Mutational analysis of a minibinder against 4-hydroxy-4-methyl-2-oxoglutarate aldolase

The surface that the binder covered on bacterial 4-hydroxy-4-methyl-2-oxoglutarate aldolase was largely helical, a hydrophobic patch bordered by polar and charged side chains. All structures and binding effects described here were computed, and none was measured.

Target sequence: MTRYIADYCDTYPDKVSVLGPGFTSYGGAVRCQGEIVTIQLDRNNSDLITLLRDENGRGKVVVVDARQAYFAIVGENLMKFAQASGYAGIIVNGYIRDTVQIADIPVALFALGICPRKYIPVTGGTRDIPLSFGGIEFRPGDYIYADADGVIVTKEAFETS

Starting binder sequence: MSREEEVKIRLDELMKELDALEDEMDELEAHGLNSSGARAKKAEIEAEMDKLFKELMAIRAAQ

Predicted complex (target, then binder):
């Protein structure tokens, strides 16, 4: 049984990094945890689609840096791919849409806000690099816990009983 | 080719068709033209995608 992230912050204060304010939960799941997979995008979600469609997401949380470009990079269909592939959640430094539909898909989704417009430039994304946003760093292979109180990053999963 | 690969390819095709239909609807509406045919086709594509997502989930749950 997983503890709340506030309890992890109290128990392991030297081992957690807390994602800064401004991220809102939109997913049908309010809690998630998993190993970090990173991707950086430039207003193009084609590499994110490929990741969510084709790779096994069990035990994984995808961290997406869309560099806060004001267009939606995640909508209902990407969330359905995430569910189908077993991803626990997605953390987006950027914007999303289809929030009514997404609320019914049992995958966690944290983002800065909503944009009804999507935009697909020709540039691609970069997989498996460290990302920095919200005052913390997300490294591939590190671990996330998220719940109603926010998001934290640790070097590895905490064992709980 | 596995059924899982067939489903993923079909979903990718349908997402591209959906994007094109949304652009078509925007163009028609910007010129004051009727978009009901495009809207009906969009609904058909969405229904097919829903079936395919359910199939994909079932395939992966069995793995």
């Amino acid at each position: 049984m997983t503890r709340y992230i506030a309890d992890y912050c109290d128990t392991y204060p030297d081992k957690v990094s807390v994602l800064g304010p401004g991220f809102t939960s939109y997913g049908g799941a309010v809690r998630c945890q998993g190993e970090i997979v990173t991707i950086q995008l430039d207003r193009n979600n084609s590499d994110l689609i490929t990741l969510l469609r084709d790779e096994n997401g069990r035990g994984k949380v995808v961290v997406v840096d869309a560099r806060q470009a004001y267009f939606a990079i995640v909508g209902e269909n990407l969330m359905k791919f995430a569910q189908a592939s077993g991803y626990a959640g997605i953390i987006v430094n950027g914007y999303i849409r289809d929030t009514v539909q997404i609320a019914d898909i049992p995958v966690a989704l944290f983002a800065l806000g909503i944009c009804p417009r999507k935009y697909i430039p020709v540039t691609g994304g970069t997989r498996d690099i460290p990302l920095s946003f919200g005052g913390i760093e997300f490294r591939p292979g590190d671990y996330i816990y998220a719940d109603a109180d926010g998001v934290i990053v640790t070097k590895e999963a905490f064992e709980t009983s | 080719m596995s059924r899982e690969e067939e489903v993923k390819i079909r979903l990718d095709e349908l997402m591209k068709e959906l994007d094109a239909l949304e652009d078509e609807m925007d163009e028609l509406e910007a010129h004051g033209l009727n978009s009901s045919g495009a809207r009906a086709k969009k609904a058909e594509i969405e229904a097919e995608m829903d079936k395919l997502f359910k199939e994909l989930m079932a395939i992966r749950a069995a793995q």

The 63-residue binder met this surface with two helices. On helix 1, Leu11 and Met15 lay against target Phe81, with Met15 also reaching target Asn77. Binder Lys8, Asp12 and Asp19 formed salt bridges with target Asp54, Arg53 and Lys118, respectively, and binder Glu22 paired with target Arg97 and Lys118. On helix 2, Phe53, Leu56 and Met57 covered the target helix from Asn77 to Ala84, flanked by polar contacts from binder Asp50 and Arg60.

Each step mutated the incumbent, the best design so far, and was compared with it. The starting design was the first incumbent.

1. L11V and F53Y together reduced predicted binding. Binder Leu11 and Phe53 had converged on target Phe81, with Phe53 also touching target Asn77 and Lys80. The variant could not be placed reliably on the target. A shortened aliphatic chain or an added hydroxyl might each disturb this packing, but their effects were not separated.

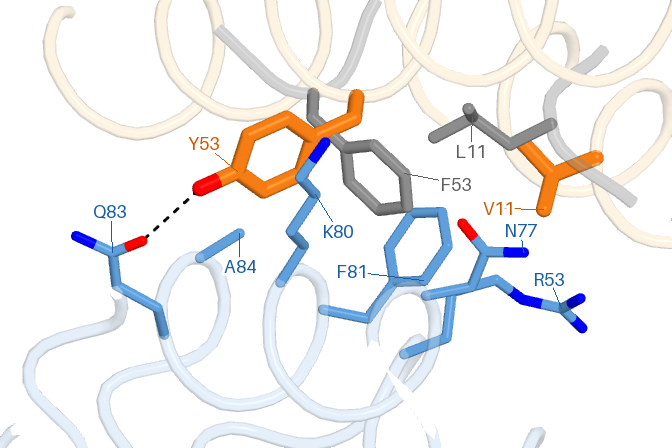
Binder mutations L11V and F53Y are shown near target Asn77, Lys80 and Phe81, with old side chains in gray, new ones in orange and target residues in blue. Each close-up shows one of several predicted models, with close polar atoms joined by dashes; some don't hold up in repeat predictions, and the text doesn't count them.

2. Combining K8Y with F53W was expected to reduce affinity. The pair removed the charge that binder Lys8 presented to target Asp54 and enlarged the ring lying against target Phe81. The modelled complex was too uncertain to show new contacts or to apportion the loss.

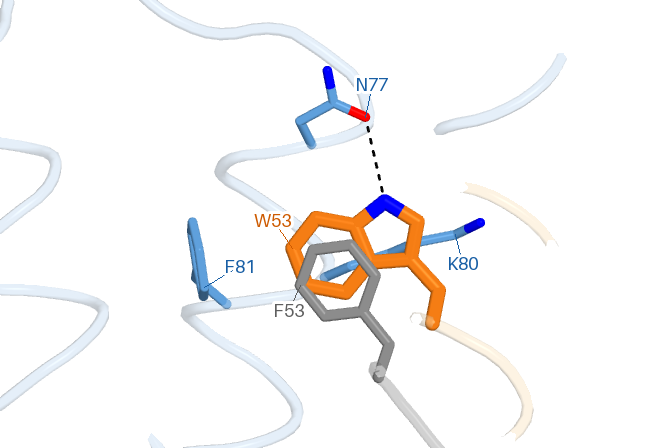
Binder mutation F53W is shown with target Asn77, Lys80 and Phe81.

3. L56E lowered predicted affinity. Binder Leu56 had rested on target Phe81 and Ala84, nonpolar partners that would offer a carboxylate little in exchange for its lost water. This was a plausible cause, although no dependable arrangement emerged for the variant.

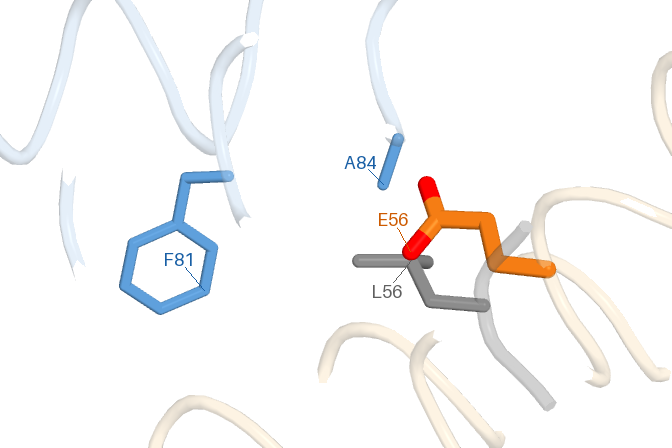
Binder mutation L56E appears beside target Phe81 and Ala84.

4. With D12L, predicted binding was essentially unchanged. Binder Asp12 had formed a salt bridge with target Arg53, whereas leucine only grazed target Ile49 and Arg53. Either the bridge contributed little or the faint nonpolar contact made up for it. The incumbent was retained.

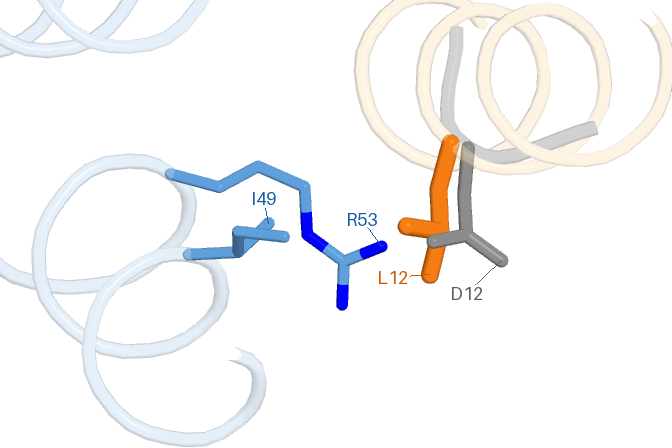
Binder mutation D12L is drawn with target Ile49 and Arg53.

5. K8Y alone reduced predicted binding. Binder Lys8 had laid its chain along target Arg53 while pairing with target Asp54, a dual role that a rigid, neutral ring probably could not fill. Where the tyrosine would sit remained uncertain.

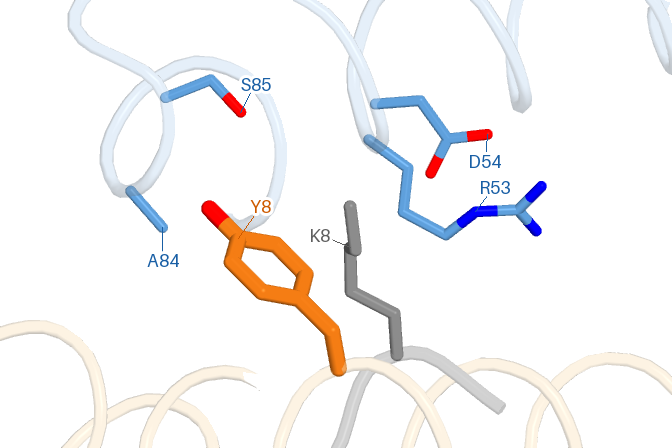
Binder mutation K8Y is shown with target Arg53, Asp54, Ala84 and Ser85.

6. F53W by itself was expected to reduce affinity, so each mutation from step 2 was unfavorable separately. Binder Phe53 had fitted among target Asn77, Lys80 and Phe81. The larger indole may have exceeded that space, but there was no trustworthy model to confirm it.

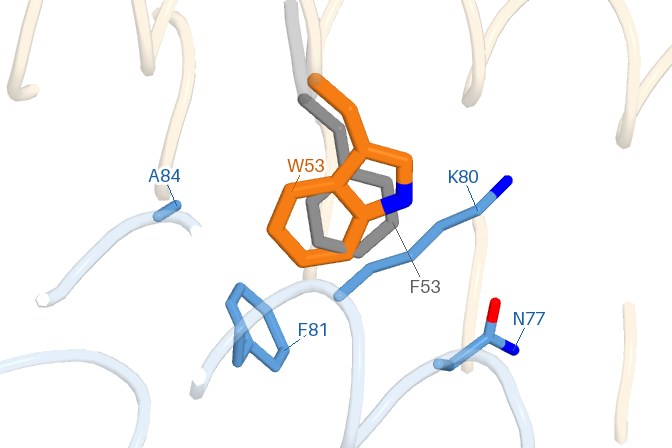
Target Asn77, Lys80, Phe81 and Ala84 are drawn around binder mutation F53W.

7. After D50Y, predicted binding fell. Binder Asp50 had been paired with target Lys80, and tyrosine lacks the charge for that salt bridge. Its loss was the simplest explanation, since the variant's own contacts could not be established.

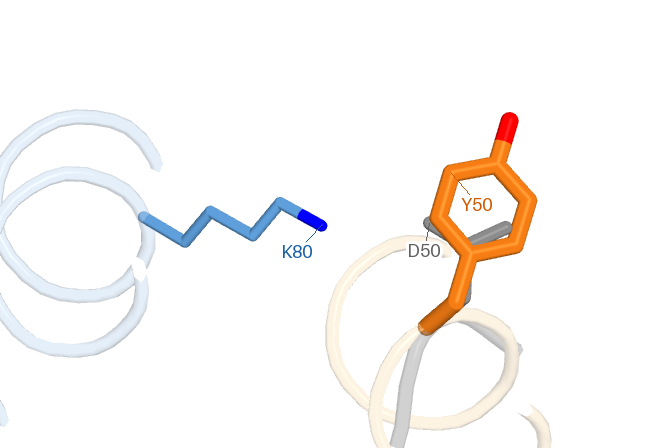
Binder mutation D50Y appears with target Lys80.

8. L56V reduced predicted binding. Valine kept the position hydrophobic, but it is shorter and less favorable in a helix, and it may not have reached target Phe81 and Ala84 as leucine had. The binder's placement became doubtful.

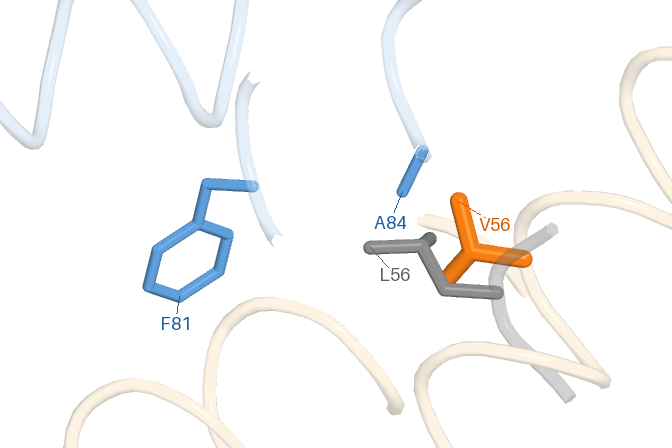
Binder mutation L56V is shown beside target Phe81 and Ala84.

9. R60K was expected to enhance affinity and was carried forward. Near the end of helix 2, binder Arg60 had hydrogen-bonded to target Ser85 and the backbone of target Arg53. Lysine instead lay against target Ala84 and Ser85, an exchange that did not itself explain the gain. In this new incumbent, binder Lys8 made a hydrogen bond to the target Arg53 backbone in place of its salt bridge.

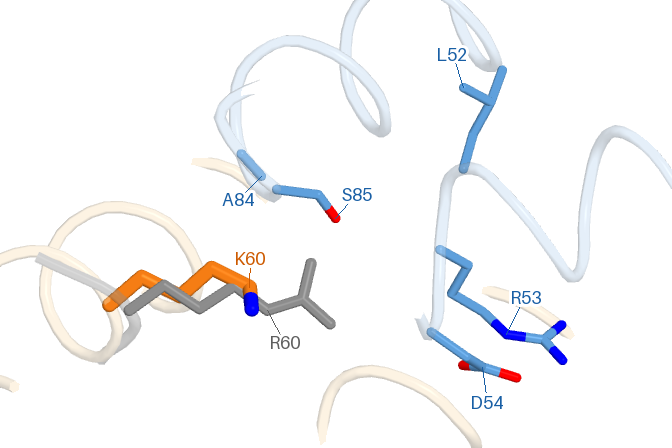
Binder mutation R60K is drawn with target Arg53, Asp54, Ala84 and Ser85.

10. K8I, added to the R60K design, reduced predicted binding. Isoleucine preserved the packing against target Arg53, but its side chain could not donate the hydrogen bond that lysine had made to that residue's backbone. Nonpolar contact alone appeared insufficient here.

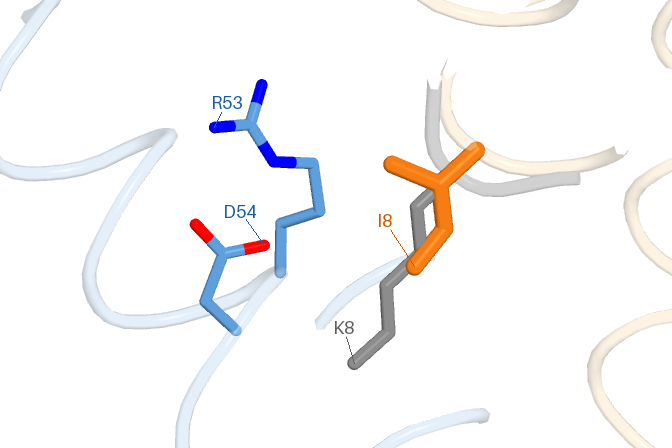
Binder mutation K8I is shown with target Arg53 and Asp54.

11. L56V, repeated in this background, was expected to reduce affinity greatly. Binder Leu56 had contacted target Ala84 in the incumbent, and the variant gave no credible docked structure. As in step 8, the length and shape of leucine seemed to matter as well as its hydrophobicity.

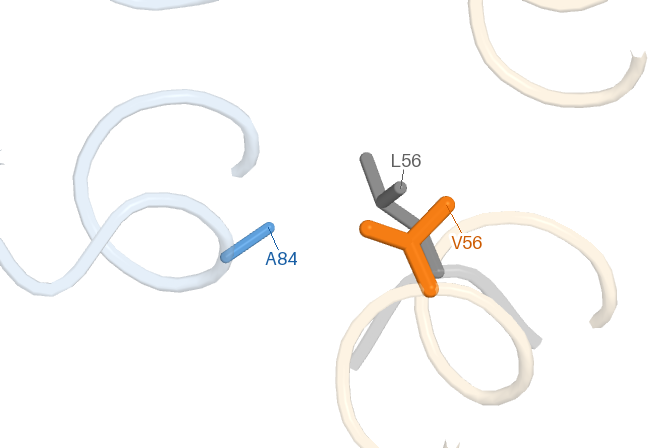
Binder mutation L56V appears next to target Ala84.

12. F53N sharply reduced predicted binding. The ring of binder Phe53 had covered target Lys80 and Phe81, and a small polar amide would presumably leave much of that surface exposed. The resulting interface could not be modelled with confidence.

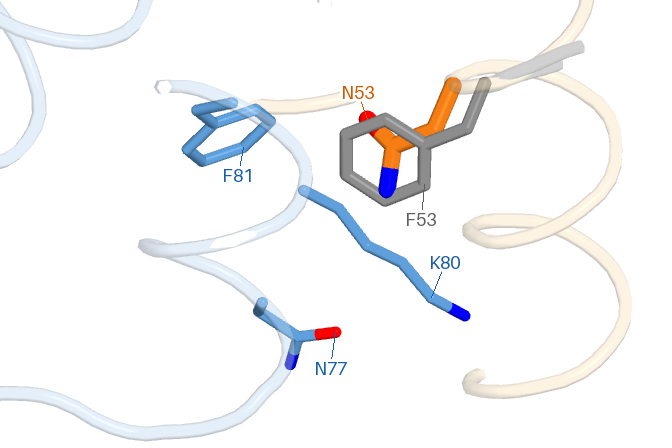
Binder mutation F53N is drawn among target Asn77, Lys80 and Phe81.

13. K8D and D50E together caused a large drop in predicted affinity. Binder Lys8 had engaged target Arg53, and binder Asp50 had paired with target Lys80. Aspartate at position 8 might be repelled by target Asp54, while glutamate at position 50 kept the charge but altered its reach. The new geometry was unresolved, and neither mutation could be blamed individually.

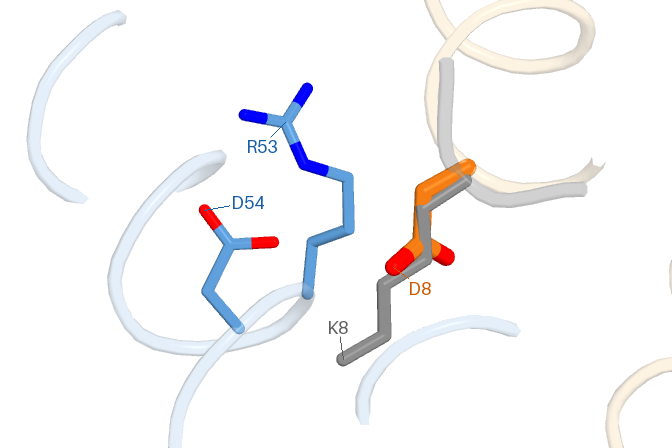
Binder mutation K8D is shown near target Arg53 and Asp54.

14. D12M greatly improved predicted binding and joined R60K in the incumbent. In place of the salt bridge to target Arg53, methionine packed against target Ile49, Arg53 and Phe81. Its long, flexible chain probably reached a nonpolar surface that leucine had only brushed in step 4, although the backgrounds differed. Binder Lys60 also gained hydrogen bonds to target Ser85 and the target Arg53 backbone, while binder Lys8 lost its bond to that backbone.

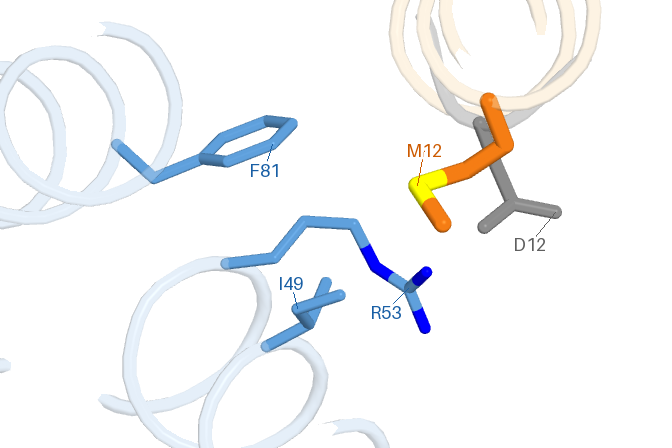
Binder mutation D12M is drawn with target Ile49, Arg53 and Phe81.

15. K8I, made in the double mutant, was expected to reduce affinity. Binder Lys8 had regained its salt bridge with target Asp54 in this incumbent, and isoleucine kept only the packing against target Arg53. The hydrogen bond from binder Lys60 to target Ser85 also disappeared. Both tests of K8I thus suggested a role for the lysine's amino group.

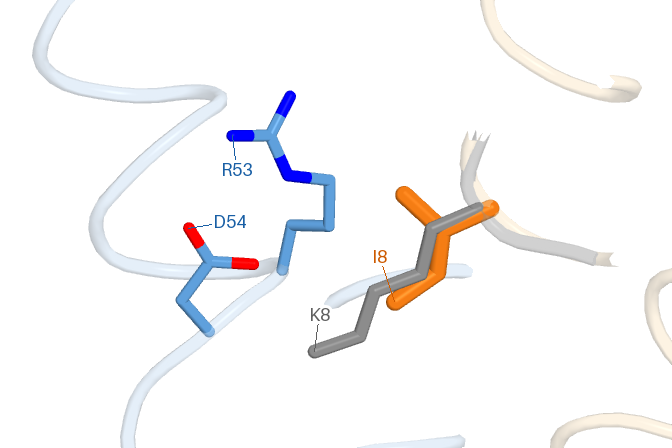
Target Arg53 and Asp54 appear beside binder mutation K8I.

16. With M15Y, predicted binding was much reduced. Binder Met15 had touched target Asn77 and Phe81, whereas tyrosine contacted target Ile49, Asn77 and Leu78. Binder Met12 and Leu56 also lost contact with target Phe81, and binder Lys8 lost its salt bridge. A new backbone hydrogen bond between binder Asp19 and target Lys118, and packing of binder Met49 against target Asn77, did not compensate. The bulky ring apparently disrupted the cluster around target Phe81.

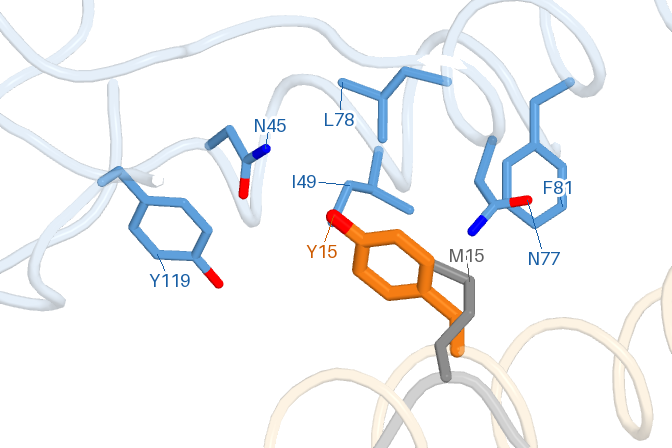
Binder mutation M15Y is shown with target Ile49, Asn77, Leu78 and Phe81.

17. L11Y lowered predicted affinity. Tyrosine retained leucine's contact with target Phe81 and both packed against and hydrogen-bonded to target Asn77, while binder Lys8 gained a bond to the target Arg53 backbone. However, binder Met15, Asp50 and Phe53 parted from target Phe81, Lys80 and Asn77, respectively. Accommodating the ring seemed to cost its neighbors more than the added contacts returned.

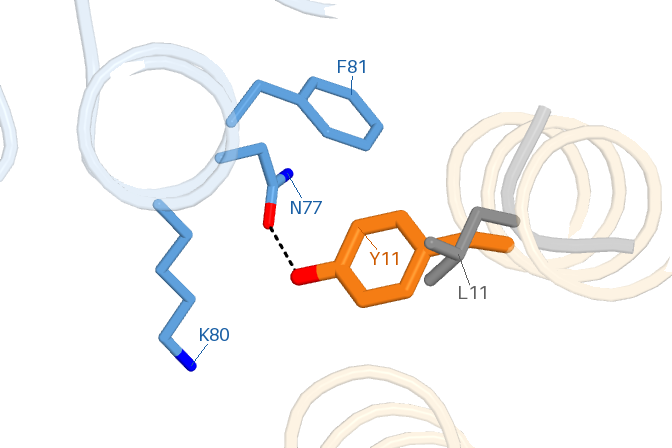
Binder mutation L11Y appears with target Asn77, Lys80 and Phe81.

18. M49F was expected to reduce affinity substantially. Binder Met49 had made only marginal contact with target Asn77, and the variant yielded no reliable complex. The contacts did not account for so large an effect.

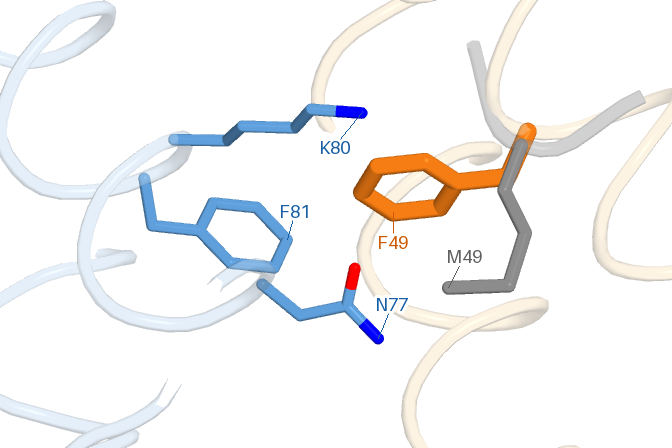
Binder mutation M49F is drawn near target Asn77, Lys80 and Phe81.

19. L18Q and E22N together improved predicted binding, and both were kept. On helix 1, binder Leu18 had made no persistent target contact, whereas glutamine hydrogen-bonded to target Asn77. Binder Glu22 gave up its salt bridge with target Lys118, and asparagine found no lasting partner. The new hydrogen bond may have outweighed that loss, particularly as binder Asp19 still paired with target Lys118, but neither mutation was tested alone.

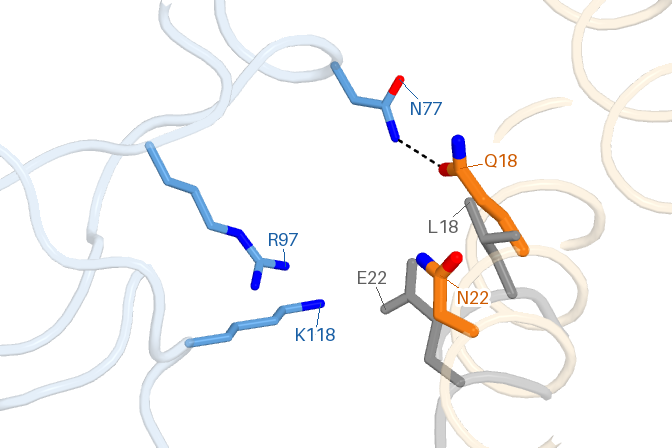
Binder mutations L18Q and E22N are shown with target Asn77, Arg97 and Lys118.

The best design overall carried D12M, L18Q, E22N and R60K. Its predicted binding was greatly improved over that of the starting design, and its interface was modelled with confidence.

Final binder sequence: MSREEEVKIRLMELMKEQDALNDEMDELEAHGLNSSGARAKKAEIEAEMDKLFKELMAIKAAQ

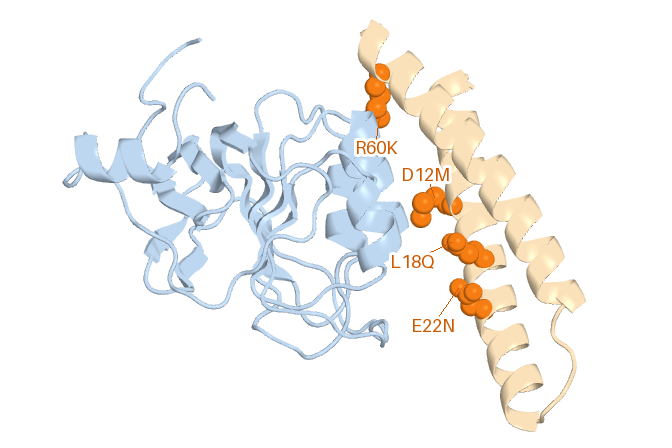
The whole final complex is shown with the target in pale blue, the binder in pale orange and the side chains that differ from the start as orange spheres.

Taken together, the predictions favored a closely fitted hydrophobic cluster around target Phe81, built from binder Leu11, Met12, Met15, Phe53 and Leu56. Position 12 was best served by a long, flexible nonpolar chain that also reached target Ile49, position 53 by phenylalanine, and position 56 by leucine against target Ala84. Binder Met57 extended this surface over target Gln83 and Ala84 but was never varied.

At the rim, the predictions favored lysine at binder position 8 beside target Arg53 and Asp54, aspartate at 50 opposite target Lys80, and lysine at 60 near target Ser85. Glutamine at 18, bonded to target Asn77, was favored jointly with asparagine at 22, while the unvaried binder Asp19 engaged target Lys118. The predictions argued against aromatic replacements at binder positions 8, 11, 15, 49 and 50, a larger ring or small polar group at 53, a shorter or charged side chain at 56, and removal of the positive charge at 8.